The starting design is a 63-residue minibinder that finds no reliable position on its target, a beta-ketoacyl synthase-like N-terminal domain-containing protein from Gammaproteobacteria. Every structure and effect on binding described here is computed, and none is measured.

Target sequence: MSAALHLEDWRAWSANSMSCAGDSRYDISASPSPSKLPAMLRRRLDGAGRATCEILSALDPDANYPLIHASRHGDATHTLNMLEALAQGDPVSPARFSMSVHNAVLGVHSIAARHYRPMQALGACGHELDALLCEAQGYLMEGHAAVVVVFSEGSVPSAYRGHTQSPEGPCAVGLRLSWGAGKKLVASDIPHPAYPTPLDVIAWLNSEIPHLDGYRRWQLEAG

Starting binder sequence: GYELVEAMFIPFPNSGSVEESFRKRNKLQSELAEIMAKPDWEKYKIEVEKTDEGFNVRIYKEV

Folding the sequences together gives this model.
Amino acid sequence: MSAALHLEDWRAWSANSMSCAGDSRYDISASPSPSKLPAMLRRRLDGAGRATCEILSALDPDANYPLIHASRHGDATHTLNMLEALAQGDPVSPARFSMSVHNAVLGVHSIAARHYRPMQALGACGHELDALLCEAQGYLMEGHAAVVVVFSEGSVPSAYRGHTQSPEGPCAVGLRLSWGAGKKLVASDIPHPAYPTPLDVIAWLNSEIPHLDGYRRWQLEAG
Amino acid sequence: GYELVEAMFIPFPNSGSVEESFRKRNKLQSELAEIMAKPDWEKYKIEVEKTDEGFNVRIYKEV
Repeated sequence: MSAALHLEDWRAWSANSMSCAGDSRYDISASPSPSKLPAMLRRRLDGAGRATCEILSALDPDANYPLIHASRHGDATHTLNMLEALAQGDPVSPARFSMSVHNAVLGVHSIAARHYRPMQALGACGHELDALLCEAQGYLMEGHAAVVVVFSEGSVPSAYRGHTQSPEGPCAVGLRLSWGAGKKLVASDIPHPAYPTPLDVIAWLNSEIPHLDGYRRWQLEAG
Repeated sequence: GYELVEAMFIPFPNSGSVEESFRKRNKLQSELAEIMAKPDWEKYKIEVEKTDEGFNVRIYKEV
């Protein structure tokens, strides 16, 4: 019988929600400003990227845990804008091209926090939370004391709205996970997958809904 | 002159599977990252055609 995954702590950010202002786990700001990031690196991130760095610093202040990041749409805004500009015959500036390929929030965080533990970005086409939790178990089985995962979304381009489940605005949620501290995470099979966004995860962790359906159903026990 | 280095089609989600749309976009981002790491990255150009179903992308290198 393998050990059970536990949620030790979590942090969240949303550009658009006013309901959790002043809650230390949940920040509402149009413009997060992680103070430890050099200004040049900070300017390369959008709001969700900056929030992700703040969440990582809050959940892993000693830069000691493996980090895993997922985003359903990634840096789709910059990539789509570049593709649209090229399709219209507009020249692509070196700065826009650089912005399109400079999407590694974990890379920026690693520099600023001097983080040398494993870092992984993954894509899961709608099952991001399930993939993050599954991958976190892998690192814990390797003997790491905890893992921090972040699920974030920036602005979702209009070309994808209505075709993927998307949050109303930029958001991020981070979880610190281990084998035995905090609330136990329990998974059960469900007949039809769902595609939760980071806002759905936040609602679940903030006890606004009793479980979260992704590829599997996730529930928190005994706290 | 220019030599064709890569050609790909990136479908919109509603024109194919959402998974294929994300896979192709991730492939493009990976190839752009590789190009930006090259000392001669400025010799590359990218041409894009938007269609009703997605983007046709062609990457060329000046020879």

Each candidate adds a mutation to the best design so far, the incumbent, and is compared with it.

How does Ile46→Leu change binding to the target? It leaves predicted binding about as it is. In the binder's second strand, Leu46 rests against target Phe97, but the starting design offers no settled pose for comparison. Exchanging these hydrophobic isomers brings no clear gain, so Ile46 stays.

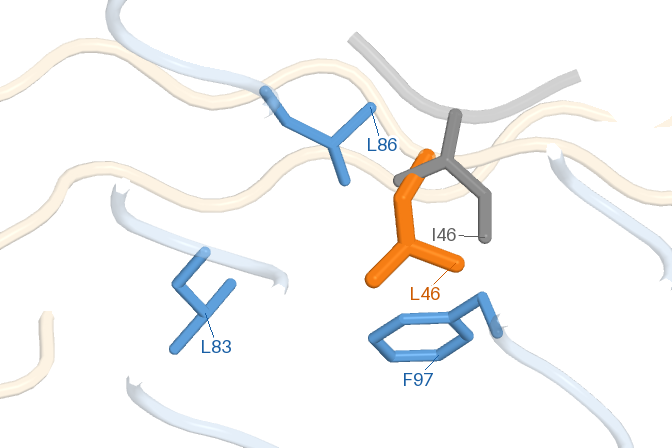
Ile46→Leu near target Leu83, Leu86 and Phe97, with the old side chain gray, the new one orange and target residues blue. Dashes in these pictures mark polar contacts in a single prediction; the text goes by what most predictions agree on, which may be fewer bonds.

Would Glu19→Asn disrupt binding? No, predicted binding looks undisturbed. The mutation removes a negative charge from the binder's helix, but the binder's placement is uncertain both before and after, leaving no contacts to interpret. Glu19 is retained.

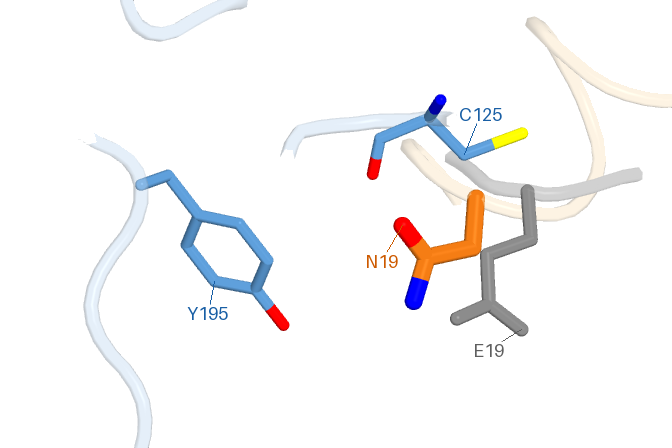
Glu19→Asn, shown with target Cys125 and Tyr195.

What is the binding outcome of Ala33→Val? Predicted binding is essentially unchanged. Valine adds hydrophobic bulk to the helix without making consistent contact with the target, and the starting design remains the incumbent.

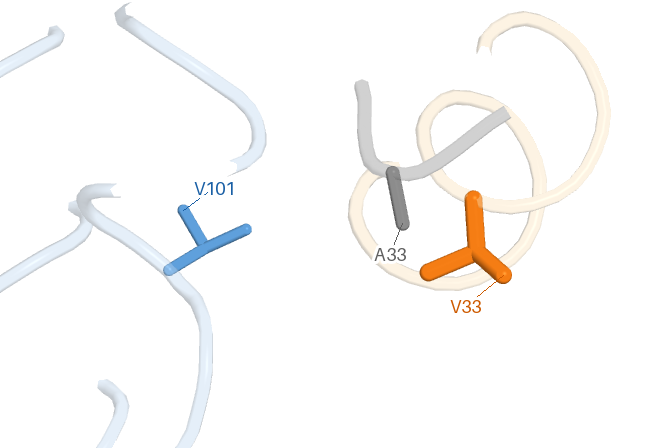
Ala33→Val, shown with target Val101.

What does Glu19→Asp do to binding? Modelled binding stays much the same. Aspartate keeps the negative charge on a shorter side chain, and the binder still has no definite pose. The mutation is dropped.

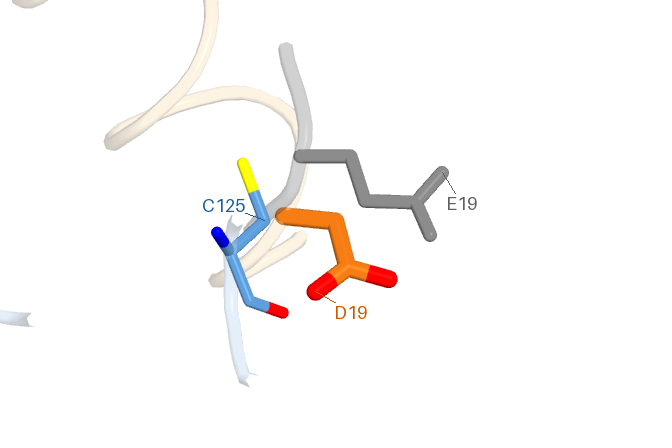
Glu19→Asp, shown with target Cys125.

Would Arg25→Leu disrupt binding? No, it enhances predicted binding. The previously unsettled binder now has a defined position, with Leu25 on its helix lying against target Thr79 and Leu80. A compact hydrophobic side chain probably suits this stretch of target helix better than a long, charged one. This candidate becomes the incumbent.

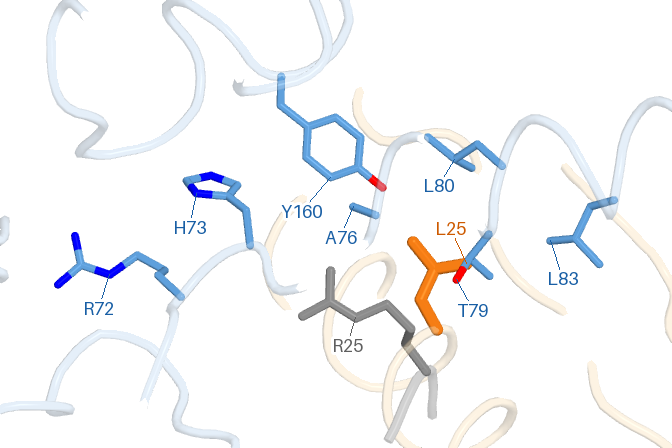
Arg25→Leu among target residues including Ala76, Thr79, Leu80 and Tyr160.

What is the outcome of Leu25→Gly? Predicted binding is impaired. Where leucine met target Thr79 and Leu80, glycine only grazes Thr79. Binder Phe22 picks up target Ala76, but binder Ser21 loses its hydrogen bond to target Tyr160. Glycine likely leaves a gap and may loosen the helix, which suggests that leucine offers more than the absence of arginine. Leu25 stays.

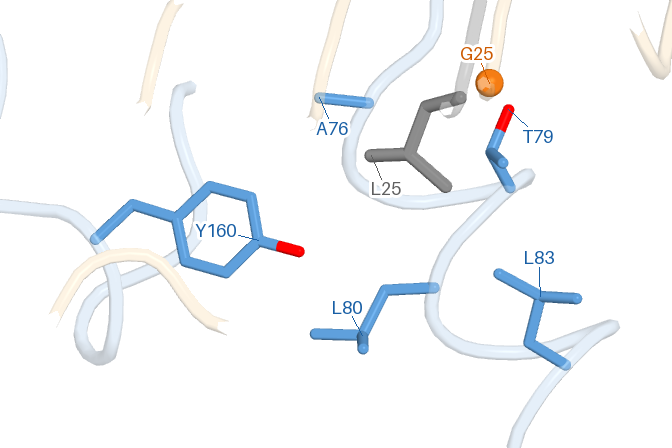
Leu25→Gly with target Ala76, Thr79, Leu80, Leu83 and Tyr160.

How does Phe22→Leu change binding? It boosts predicted binding. The phenylalanine on the binder's helix touched target His73 and Tyr160, and leucine keeps only Tyr160. Further along, binder Gln29 gains hydrogen bonds to the backbone of target His73 and Asp75 and meets Gly74, although binder Pro13 leaves target Ala159. Removing the bulky ring may let the helix settle against the target's His73 loop. Leu22 is carried forward alongside Leu25.

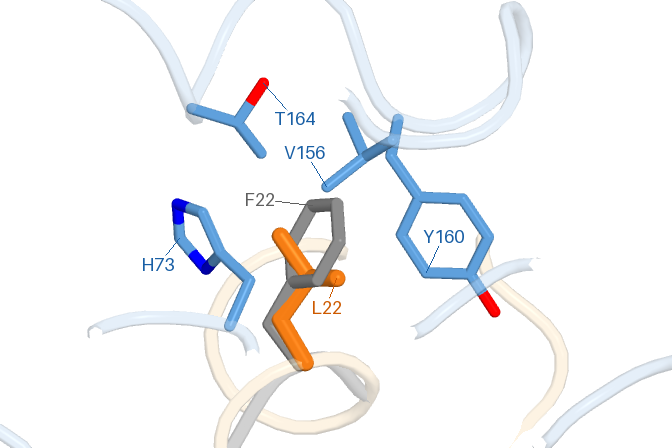
Phe22→Leu near target His73 and Tyr160, with the old binder laid onto the new pose.

Would Gln29→Leu disrupt binding? Yes, binding is predicted to suffer. Besides bonding to the loop backbone, glutamine formed a hydrogen bond with target Thr79 and fitted against Gly74, Asp75 and His102. Leucine touches target Thr79, Ser100 and Val101, but its side chain cannot form hydrogen bonds. This site appears to need a polar partner, and Gln29 is kept.

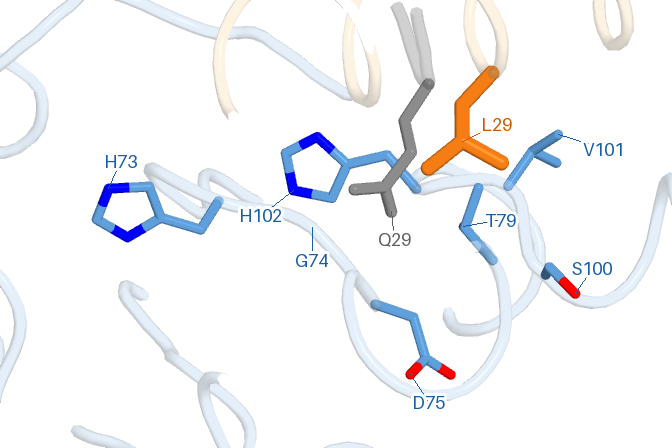
Gln29→Leu among target residues including His73, Asp75, Thr79 and Val101.

What comes of Val18→Ile? Computed binding is about the same. Valine, on the binder's helix, contacted target Tyr160 and His163. Isoleucine retains only His163, while binder Pro13 regains target Ala159. The loss and gain may offset each other, and the incumbent stands.

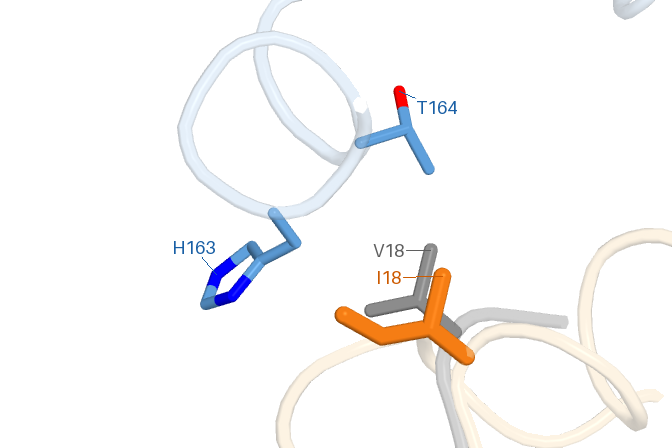
Val18→Ile near target His163 and Thr164, with the old binder laid onto the new pose.

How does Val48→Thr affect binding? It makes little predicted difference. From the second strand, either side chain sits against target Leu83, Leu86 and Ala87. Threonine has nearly the same branched shape as valine, which may be why it is tolerated despite its hydroxyl group. Val48 stays.

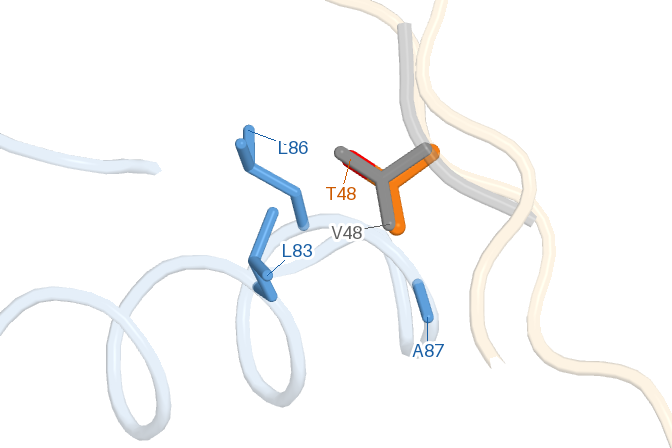
Val48→Thr with target Leu83, Leu86 and Ala87.

Would Ser21→Leu disrupt binding? No, it greatly enhances predicted binding. Serine both touched and hydrogen-bonded to target Tyr160, and leucine gives up the bond while offering that residue a larger nonpolar surface. Its helix neighbours change partners: Val18 moves from target Tyr160 and His163 to Thr164, and Leu22 leaves Tyr160 and gains Arg72. Binder Pro13 also reaches target His163. The benefit plausibly combines better cover for the tyrosine ring with this rearrangement. The new incumbent carries Leu21, Leu22 and Leu25.

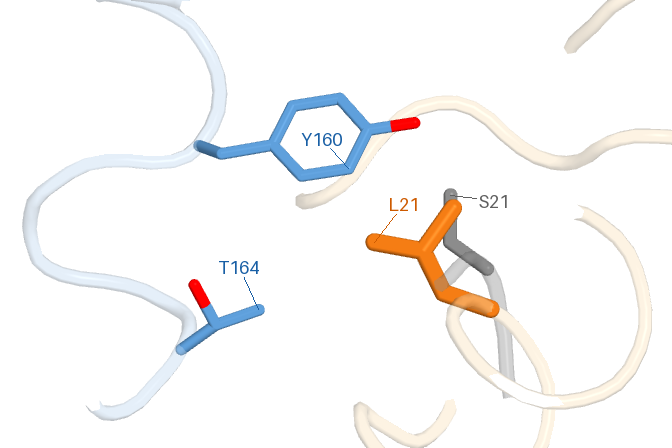
Ser21→Leu near target Tyr160 and Thr164, with the old binder laid onto the new pose.

What is the binding outcome of Leu22→Phe? Predicted binding is severely impaired. Leucine lay against target Arg72, Cys125 and Thr164, whereas the restored ring meets His73, Ala76 and Tyr160. Binder Leu25 trades target His73 and Tyr160 for Leu80, and binder Gln29 loses its hydrogen bond to the His73 backbone. The ring seems to take space that its neighbours use better, consistent with the earlier comparison at this position. Leu22 remains.

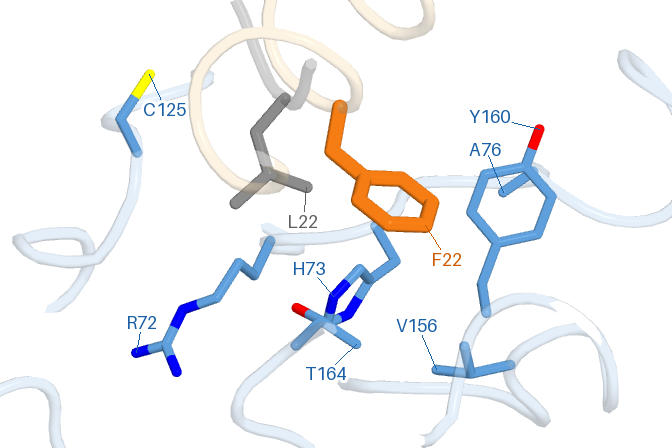
Leu22→Phe among target residues including Arg72, His73, Cys125 and Tyr160.

What does Ile10→Pro do to binding? It erodes predicted binding. Isoleucine, in the first strand, only brushed target Leu83, and proline has no lasting contact. Binder Val18 and Glu19 gain target Tyr195, and Glu19 forms a hydrogen bond with target His127. However, binder Leu21 loses target Tyr160, and binder Ala33 loses target Val101. Proline restricts the backbone and lacks an amide hydrogen, so it may distort the strand and shift the interface indirectly. Ile10 is kept.

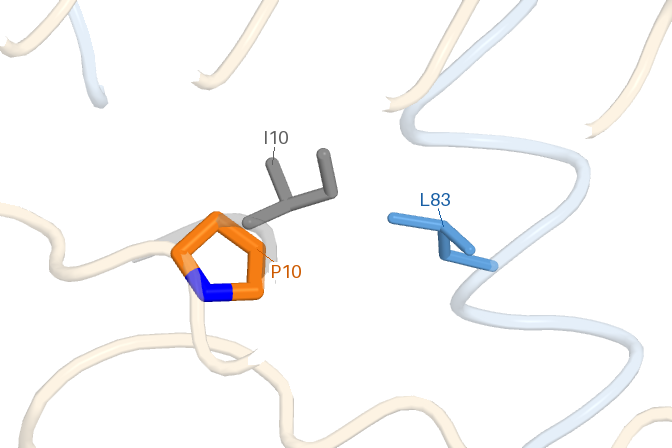
Ile10→Pro, shown with target Leu83.

Would Ile46→Val disrupt binding? No, modelled binding looks undisturbed. Although smaller, valine still reaches target Leu86 and Phe97 from the second strand, as isoleucine did. This hydrophobic patch appears tolerant of small changes in size. The incumbent keeps Ile46.

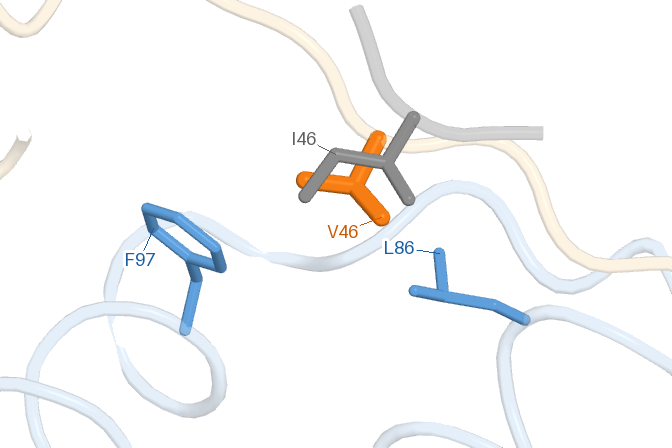
Ile46→Val with target Leu86 and Phe97.

What results from Pro13→Leu? Predicted binding is much weaker. Proline, in a binder loop, nestled against target Ala159, Tyr160 and His163, and leucine loses His163. The helix contacts change too: binder Val18 gains target His163, binder Leu22 swaps target Arg72 and Cys125 for His73 and Tyr160, and binder Leu25 loses His73. Proline's rigidity may hold the loop in a shape that positions the helix. Pro13 stays.

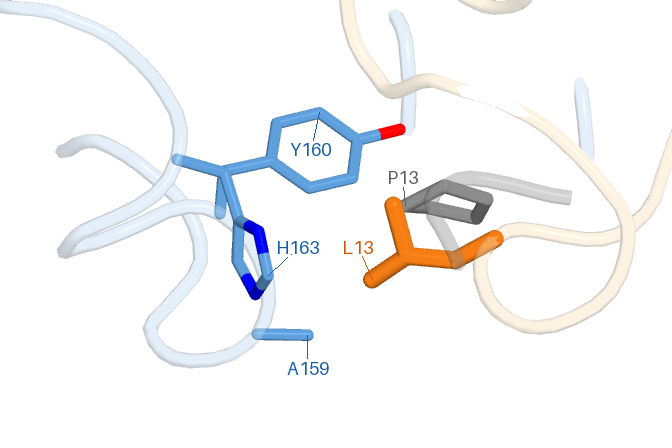
Pro13→Leu with target Ala159, Tyr160 and His163.

How does Glu19→Tyr change binding? It weakens predicted binding. Glutamate only skimmed target Cys125 and Tyr195 from the helix. Tyrosine presses against both and forms a hydrogen bond with Tyr195, while binder Asn14 gains a backbone hydrogen bond to target His163. These added contacts do not explain the decline. Glu19 is retained.

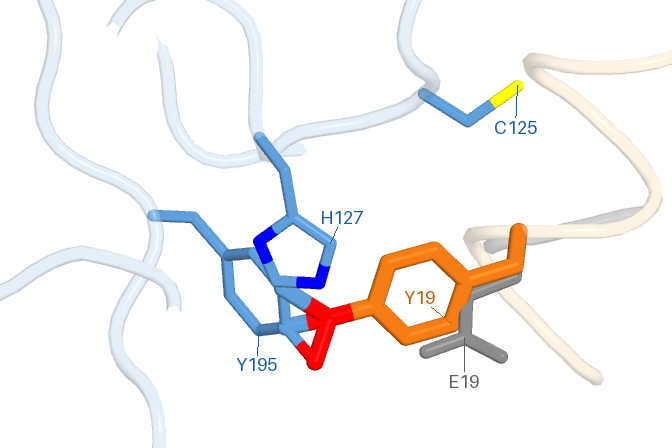
Glu19→Tyr with target Cys125, His127 and Tyr195.

The best design overall carries Ser21→Leu + Phe22→Leu + Arg25→Leu. It is predicted to bind far better than the starting design, and its interface is modelled with confidence.

Final binder sequence: GYELVEAMFIPFPNSGSVEELLRKLNKLQSELAEIMAKPDWEKYKIEVEKTDEGFNVRIYKEV

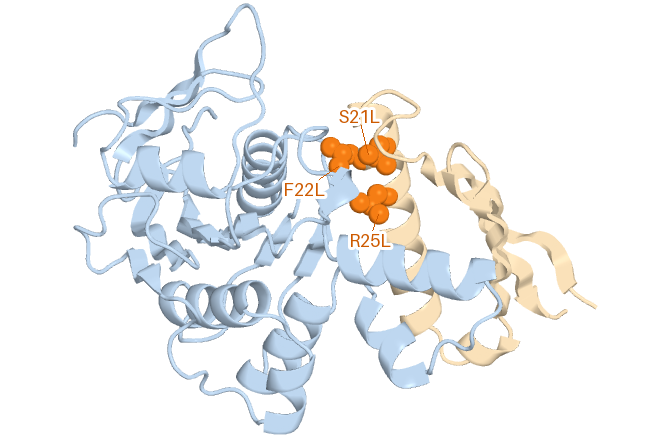
The final complex, with the target pale blue, the binder pale orange and the side chains that differ from the start as orange spheres.

For this target, the predictions favor a binder helix with a largely aliphatic face. Leucine is the best residue tried at three central positions: Leu21 covers target Tyr160, Leu22 meets target Arg72, Cys125 and Thr164, and Leu25 fits against target His73, Ala76 and Tyr160. Position 29 favors a polar side chain, with glutamine hydrogen-bonding to target Thr79 and the His73 backbone. In the preceding loop, proline is preferred at position 13, against target Ala159, Tyr160 and His163.

Around this centre, binder Val18 meets target Thr164, while binder Ile46 and Val48 cover the patch formed by target Leu83, Leu86, Ala87 and Phe97. These positions tolerate similarly shaped replacements. Binder Leu28, Leu32, Ala33, Met36 and Phe55 extend the nonpolar contact over target residues including Leu83, Phe97 and Val101, and binder Lys50 forms a salt bridge with target Glu84, though their importance in this pose is untested.

The predictions argue against phenylalanine at binder position 22, arginine or glycine at 25, leucine in place of Gln29 or Pro13, proline in the strand at 10, and tyrosine at 19. They favor well-fitted hydrophobic side chains around a preserved polar anchor, and extra contacts alone do not ensure better predicted binding.